The target is a DUF5405 domain-containing protein, and the chain used here may be just one domain of it.

Target sequence: MRVSINSSYSVLALESNEPGKPQKLALEKSGWQEIDGVREQVPVTMAVYDSRILLIRDLASDVIGQLVFRGQMNNVTSFVAETRRIAELAEFALLELAKSQAKNG

The binding site is mostly helical. It offers nonpolar side chains such as I53, L54, V76, F79 and V80, alongside the charged R52, R57, R84 and E91 and a loop running from M73 to N75. The binder is an 83-residue minibinder that meets this surface with two helices and a loop.

Starting binder: NNYGKNYKGYDVPFPLETFLFVLDVAEPTLNEVFAKLKAEGKTPAEILYRLIRILPEAVLRYIMSEDKSKAKLRAILDELAAQ

Structure prediction before any mutation:
């Protein structure tokens, strides 16, 4: 089951074959394939997590890192605001993912 | 990049609500750290990139601390930013 965080990121619950083991979460980022032809957006796994907080840390680091790299962020106010925004989107997506699994299971 | 591989020991229920609350409380202290590092000659890009990398550990150390003062939070951030 995949839930979108925004247009660039999604979260996916991975099935566990071992009862009692915590469910793993994959963080995915939109990537591009085809340089010489038609470009198409495909999900690329960034990492797999046992922890929601570690997933959100890496997501926020990627979002903030890109803004800084592009010269679009240079102050703490924007840093805090964007970190909060992406963490809230991720939490909403993780709650939707949890609801989806409870309904099916 | 090796996102997600460095903190497997933090699979404790560290609630996101607590992280977001601390983030709000931390903004003045983050401004102080930013100003300090800028005075040391670091660029805004260098500073913010460092801050985002250390922030989750800083929050974790702060919430696990018996001392919830802003001085404690500042000390944690100074220590992590120096690494």
């Amino acid at each position: 089951m995949r839930v979108s965080i925004n247009s660039s990121y999604s979260v996916l619950a991975l099935e566990s074959n071992e009862p009692g083991k915590p469910q793993k979460l994959a963080l995915e980022k939109s990537g591009w394939q085809e340089i010489d032809g038609v470009r198409e957006q495909v999900p690329v796994t960034m990492a797999v997590y046992d922890s929601r907080i570690l997933l959100i840390r890496d997501l926020a680091s990627d979002v903030i890192g890109q803004l800084v790299f592009r010269g679009q962020m240079n102050n703490v106010t924007s840093f805090v605001a964007e970190t909060r925004r992406i963490a809230e989107l991720a939490e909403f997506a993780l709650l939707e993912l949890a609801k989806s699994q409870a309904k099916n299971g | 990049n090796n996102y997600g591989k460095n903190y497997k020991g933090y699979d404790v229920p560290f609630p996101l609500e607590t992280f977001l609350f601390v983030l709000d409380v931390a903004e003045p202290t983050l401004n102080e750290v930013f100003a300090k590092l800028k005075a040391e000659g670091k660029t805004p890009a260098e500073i913010l990139y460092r801050l985002i990398r250390i922030l989750p550990e800083a929050v974790l150390r702060y919430i696990m601390s018996e001392d919830k003062s802003k001085a404690k939070l500042r000390a944690i951030l100074d220590e992590l930013a120096a690494q």

Every structure and outcome here is a prediction, and none rests on a binding experiment. Each mutant is made from the best design so far, called the template, and compared with it.

Problem: F34, in the binder's first helix, rests against target V76. What does the swap F34L do?

Solution: Computed binding goes down sharply. Leucine still reaches V76, so the partner is unchanged, but the smaller side chain probably covers this patch less fully than the ring does.

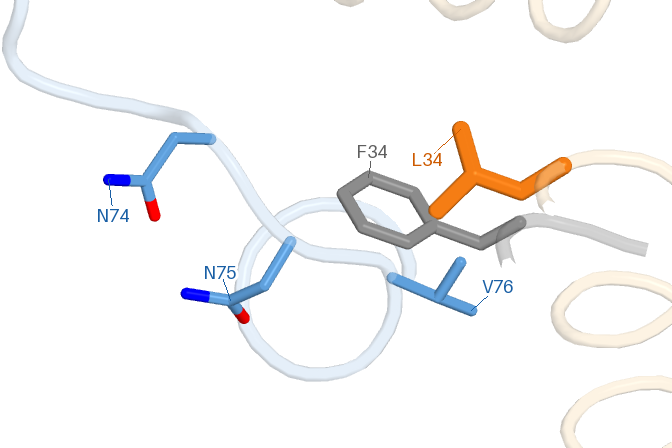
F34L beside target N74, N75 and V76, with the old side chain in gray, the new one in orange and target residues in blue. Each close-up shows one of several predicted models, with close polar atoms joined by dashes; only those that persist from model to model count as bonds in the text.

Problem: Suppose the same phenylalanine, lying on target V76, takes the swap F34R. How does this mutant compare?

Solution: It is far inferior by the score. Arginine also touches V76, but the binder shifts and its P44 leaves target N74. With leucine and arginine both falling short, the position seems to prefer a broad, uncharged ring.

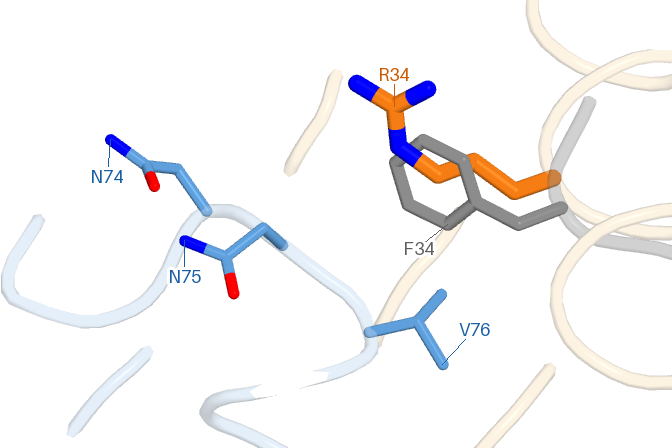
F34R shown with target N74, N75 and V76.

Problem: L48, in the binder's second helix, sits among target V68, M73, N74, N75 and F79. What follows from L48F?

Solution: Computed binding stays about level, and the template keeps leucine. The ring has the same neighbors. In a shifted pose, binder L55 and I63 gain target T83 and I53 respectively, while binder P44 loses target N74. The site apparently accepts extra bulk without rewarding it.

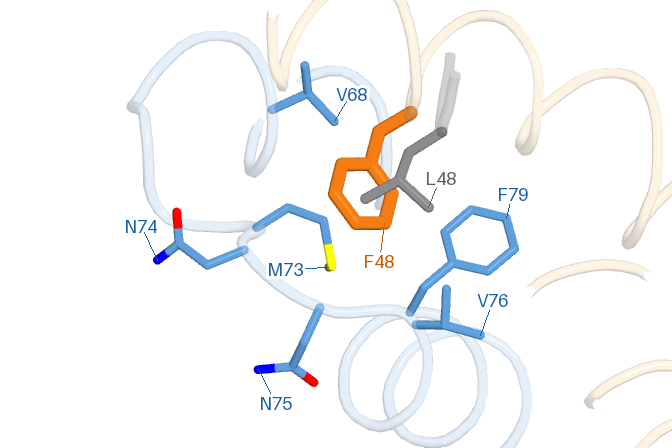
L48F among target V68, M73, N74, N75, V76 and F79.

Problem: Neither V12 in the binder's loop nor E32 in its first helix has a lasting contact with the target. What happens with V12F and E32K together?

Solution: Computed binding goes up greatly, and this mutant becomes the template. F12 lies against target I53 and makes a backbone hydrogen bond to target R52. As the pose shifts, binder D11 gains a salt bridge and a hydrogen bond with R52, and binder T18 meets I53. Binder E27 and I52 lose target T77 and S61 respectively. Covering the nonpolar I53 with a ring is a plausible cause, though the two swaps are not tested apart.

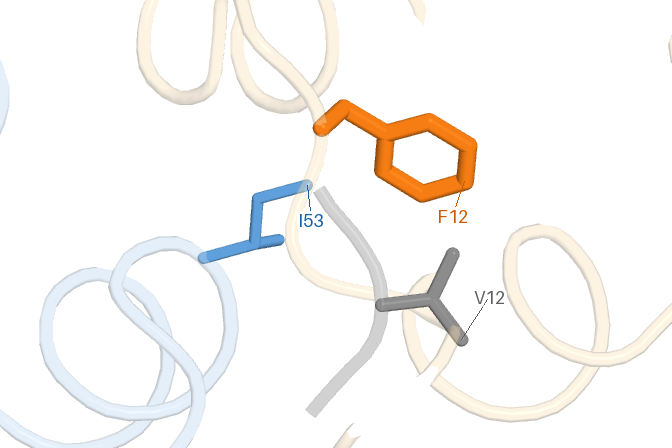
V12F beside target I53, with the old binder laid onto the new pose.

Problem: In the template, I63 of the second helix touches target I53 and L54. Does changing to its isomer, I63L, matter?

Solution: Yes, the mutant is much inferior by the score. Leucine keeps I53 but loses L54, and binder D11, P15 and T18 give up contacts around target R52 and I53. Since size and hydrophobicity hardly change, isoleucine's branching next to the backbone probably matters to the fit.

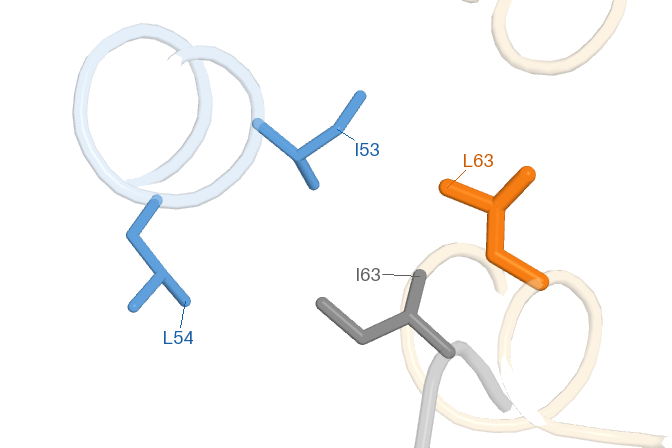
I63L next to target I53 and L54.

Problem: Binder L51, in the second helix, leans on target F79. What comes of trimming it with L51A?

Solution: The score is essentially unchanged, and the swap is not kept. Alanine still touches F79, while binder L30 picks up target V76 and binder I52 picks up target V68. These neighbors may make up for the missing bulk.

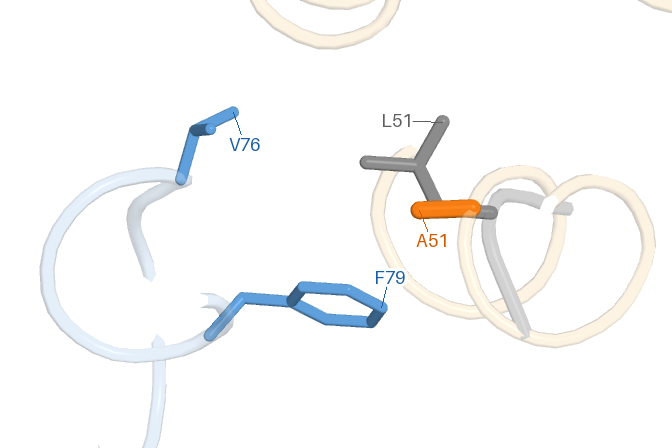
L51A with target V76 and F79.

Problem: Binder Y3, in the loop, grazes target D50, and binder D24, in the first helix, forms a salt bridge with target R84. How does Y3F with D24E fare?

Solution: Computed binding goes down. F3 only brushes target R52, E24 has no stable partner, and binder D11 loses its polar links to R52. Glutamate's extra carbon may misplace the charge for R84, but either swap could be responsible.

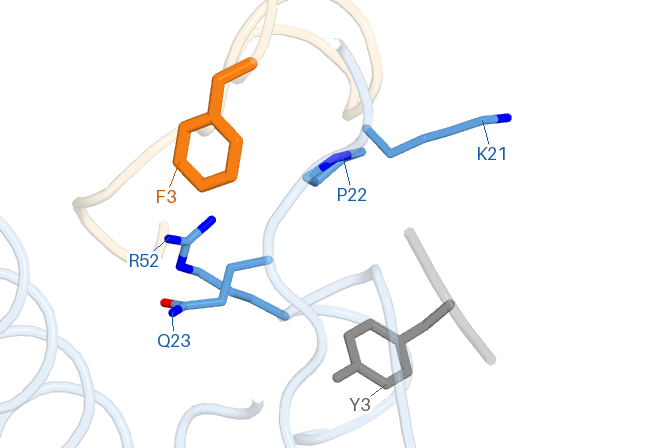
Y3F near target K21, P22, Q23 and R52, with the old binder laid onto the new pose.

Problem: In the binder's first helix, P15 contacts target R52 and I53, and L30 contacts target F79. What is the effect of P15A plus L30K?

Solution: By the score, this mutant is far inferior. Its placement on the target is too uncertain for contacts to be read. A charge beside the nonpolar F79 could be costly, as could losing proline's rigidity, and the two cannot be separated here.

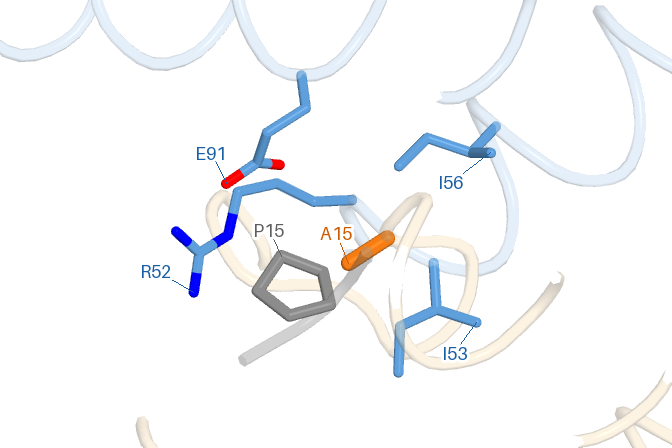
P15A near target R52, I53, I56 and E91, with the mutant laid onto the earlier design's pose.

Problem: Binder I63 lies across target I53 and L54. What if it becomes small and polar, as in I63S?

Solution: Computed binding goes down steeply. Serine scarcely reaches I53, and hydrogen bonds vanish from binder D11 and F12 to target R52 and from binder P56 to target R57. As with leucine, the likely problem is incomplete cover of the target's nonpolar pair.

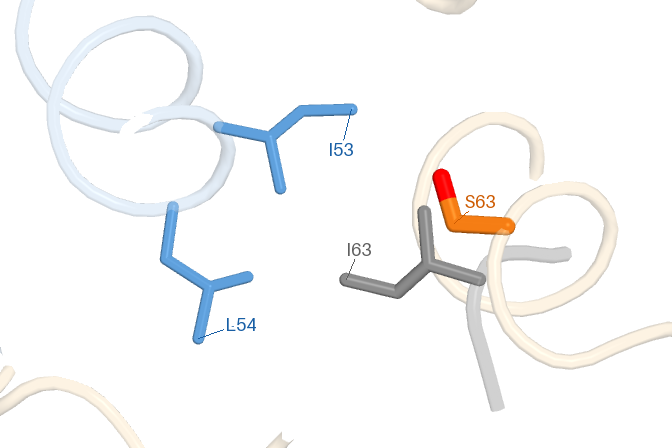
I63S beside target I53 and L54.

Problem: G4, in the binder's loop, makes only glancing contact with target D50. What does adding a methyl group through G4A do?

Solution: The result is far inferior by the score. Alanine has no regular partner, binder D11 and F12 lose hydrogen bonds to target R52, and binder T18 leaves target I53, although some packing appears elsewhere. The residue's own contacts do not explain the drop; glycine may allow a loop shape that alanine disfavors.

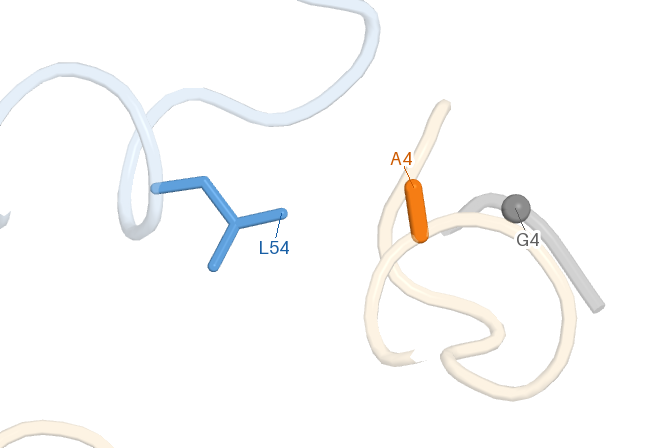
G4A near target L54, with the old binder laid onto the new pose.

Problem: Binder E27, in the first helix, lies against target V80. How does the charge reversal E27K turn out?

Solution: Computed binding holds about steady, so the template stays. Lysine meets V80 too, and the other contacts are unaltered. This contact probably uses the carbon stem that both side chains have, whatever the charge at the tip.

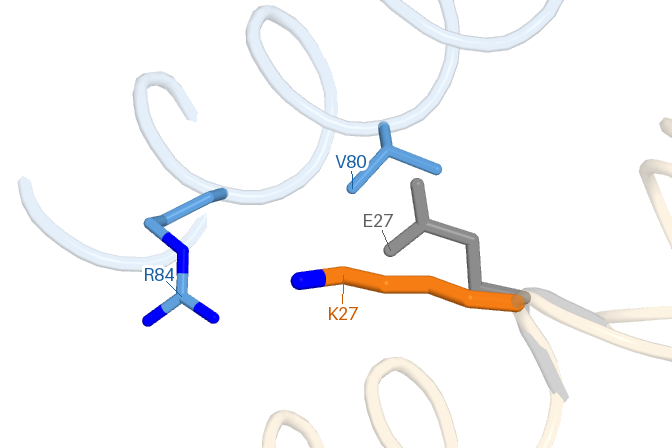
E27K with target V80 and R84.

Problem: Binder F12 touches target I53 and hydrogen-bonds through its backbone to target R52, while binder I63 touches target I53 and L54. What do F12L and I63G do together?

Solution: They send computed binding far down. L12 keeps the backbone bond but loses I53, and G63 makes no lasting contact. Binder T18 also leaves I53, and binder P56 and V59 lose interactions with target R57. Uncovering I53 and L54 is the likely cost, though each swap's share is unknown.

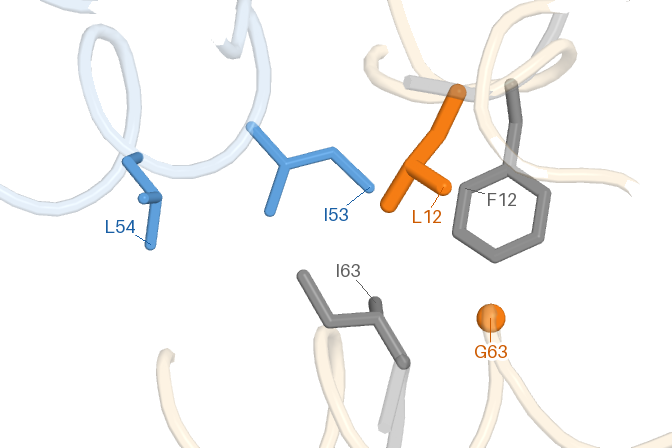
F12L and I63G around target I53 and L54.

Problem: Binder D11, in the loop, touches target S51 and holds target R52 through both a salt bridge and a hydrogen bond to its backbone. What is the outcome of D11E?

Solution: Mutant and template score about alike, and aspartate stays. Yet E11 has no consistent target contact, and binder F12 loses its backbone bond to R52. The contacts alone would suggest a loss, so these polar links may add little, perhaps because water competes well for them.

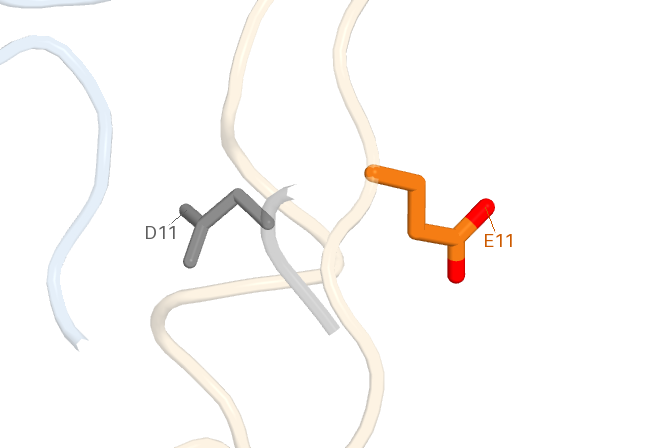
D11E with the old binder laid onto the new pose and no target residue close enough to draw.

Problem: In the binder's first helix, P15 meets target R52 and I53, and F19 nestles among target I56, R57, T83 and A87. How does P15N with F19W compare?

Solution: Computed binding goes down a long way. N15 merely skims target E91, and W19 keeps its neighbors except R57. Binder T18 loses I53, and binder F12 and P56 lose their backbone bonds to the target. Both mutants lacking P15 fare badly, which hints that proline matters, but each has a second swap, and tryptophan may simply be too large here.

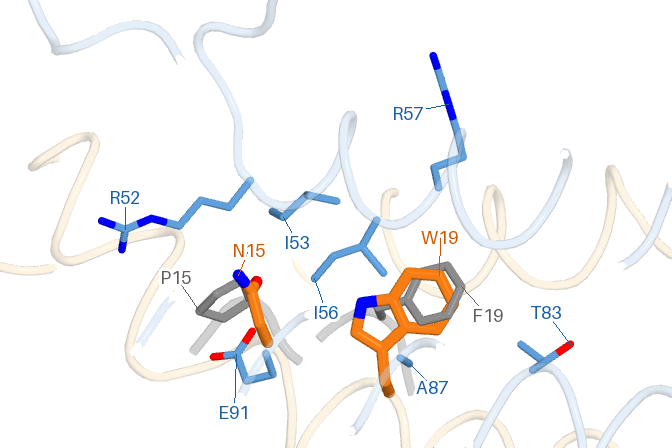
P15N and F19W with target R52, I53, I56, R57, T83, A87 and E91.

Problem: Binder F12 covers target I53 and has a backbone bond to target R52. What does the larger ring of F12W bring?

Solution: The mutant is inferior by the score. Tryptophan lies against R52 instead, without the I53 contact or the backbone bond, and binder D11 loses its salt bridge. This single swap supports the idea that phenylalanine suits the space over I53.

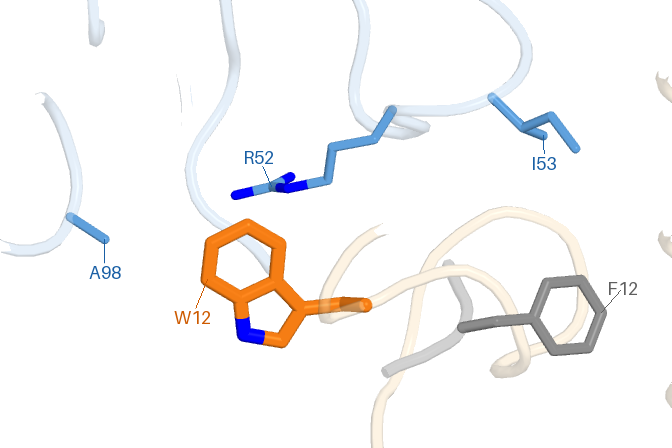
F12W near target R52, I53 and A98.

Problem: V59, in the binder's second helix, presses on target R57. What results from V59A?

Solution: Computed binding goes down heavily. Alanine has no dependable target contact, binder P15 parts from target R52 and I53, and binder D11 loses its salt bridge. Valine probably rests on the carbon chain of R57 and helps seat this end of the interface.

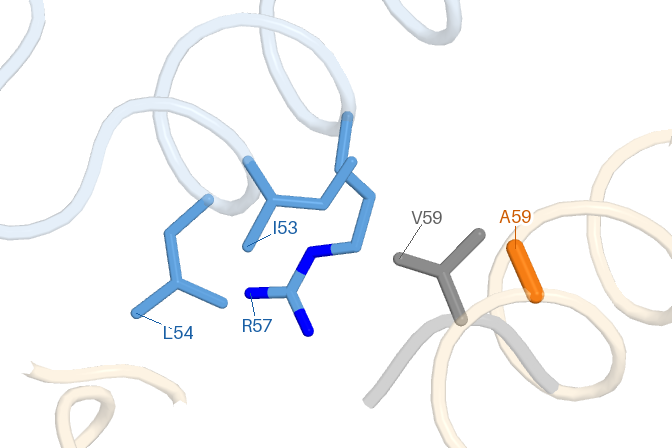
V59A beside target I53, L54 and R57.

Problem: Binder P56, in the second helix, touches target R57 and makes a backbone hydrogen bond to it. What does P56D do?

Solution: This mutant is superior by the score and becomes the template. Aspartate keeps both interactions with R57 and adds a hydrogen bond to target S61. Binder I52 also regains S61, while binder D11 loses its hydrogen bond to target R52. The new bond to serine is a likely reason, and removing a proline from a helix may help too.

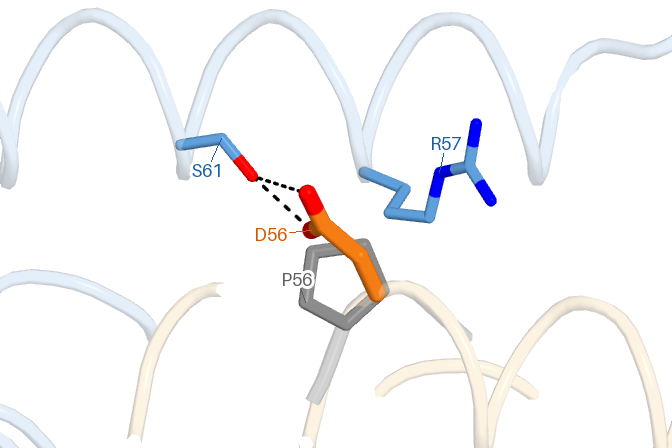
P56D with target R57 and S61.

The best design overall carries V12F, E32K and P56D. It is far superior to the start by the score, and its interface is predicted with confidence.

Final binder: NNYGKNYKGYDFPFPLETFLFVLDVAEPTLNKVFAKLKAEGKTPAEILYRLIRILDEAVLRYIMSEDKSKAKLRAILDELAAQ

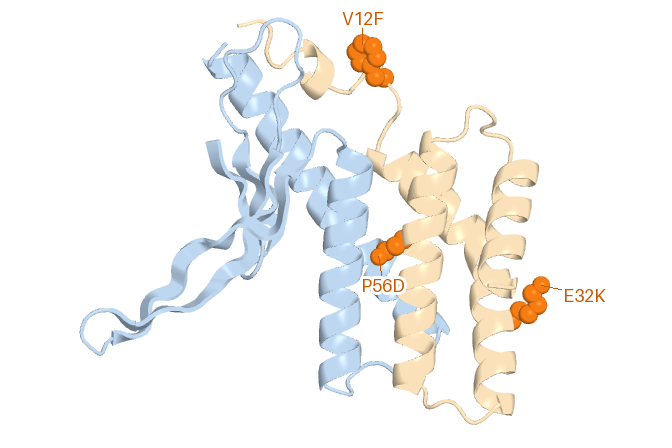
The whole final complex, with the target in pale blue, the binder in pale orange and the side chains that differ from the start as orange spheres.

The predictions favor a binder that covers the target's nonpolar patches with closely fitting side chains. At one end, that means phenylalanine at binder position 12 and isoleucine at 63, over the patch formed by target I53 and L54. At the other, it means phenylalanine at 34 against target V76. In between, they favor valine at 59 on target R57 and aspartate at 56 reaching target S61, with glycine kept at loop position 4. Binder P15, F19, D24 and L30 also look worth keeping, although that evidence comes only from paired swaps.

Binder positions 11, 27, 48 and 51 each tolerate the one alternative tried, without gain. For computed binding, the changes to avoid are shrinking or reshaping the side chains at 34, 59 and 63, putting arginine at 34 or serine at 63, and enlarging the ring at 12.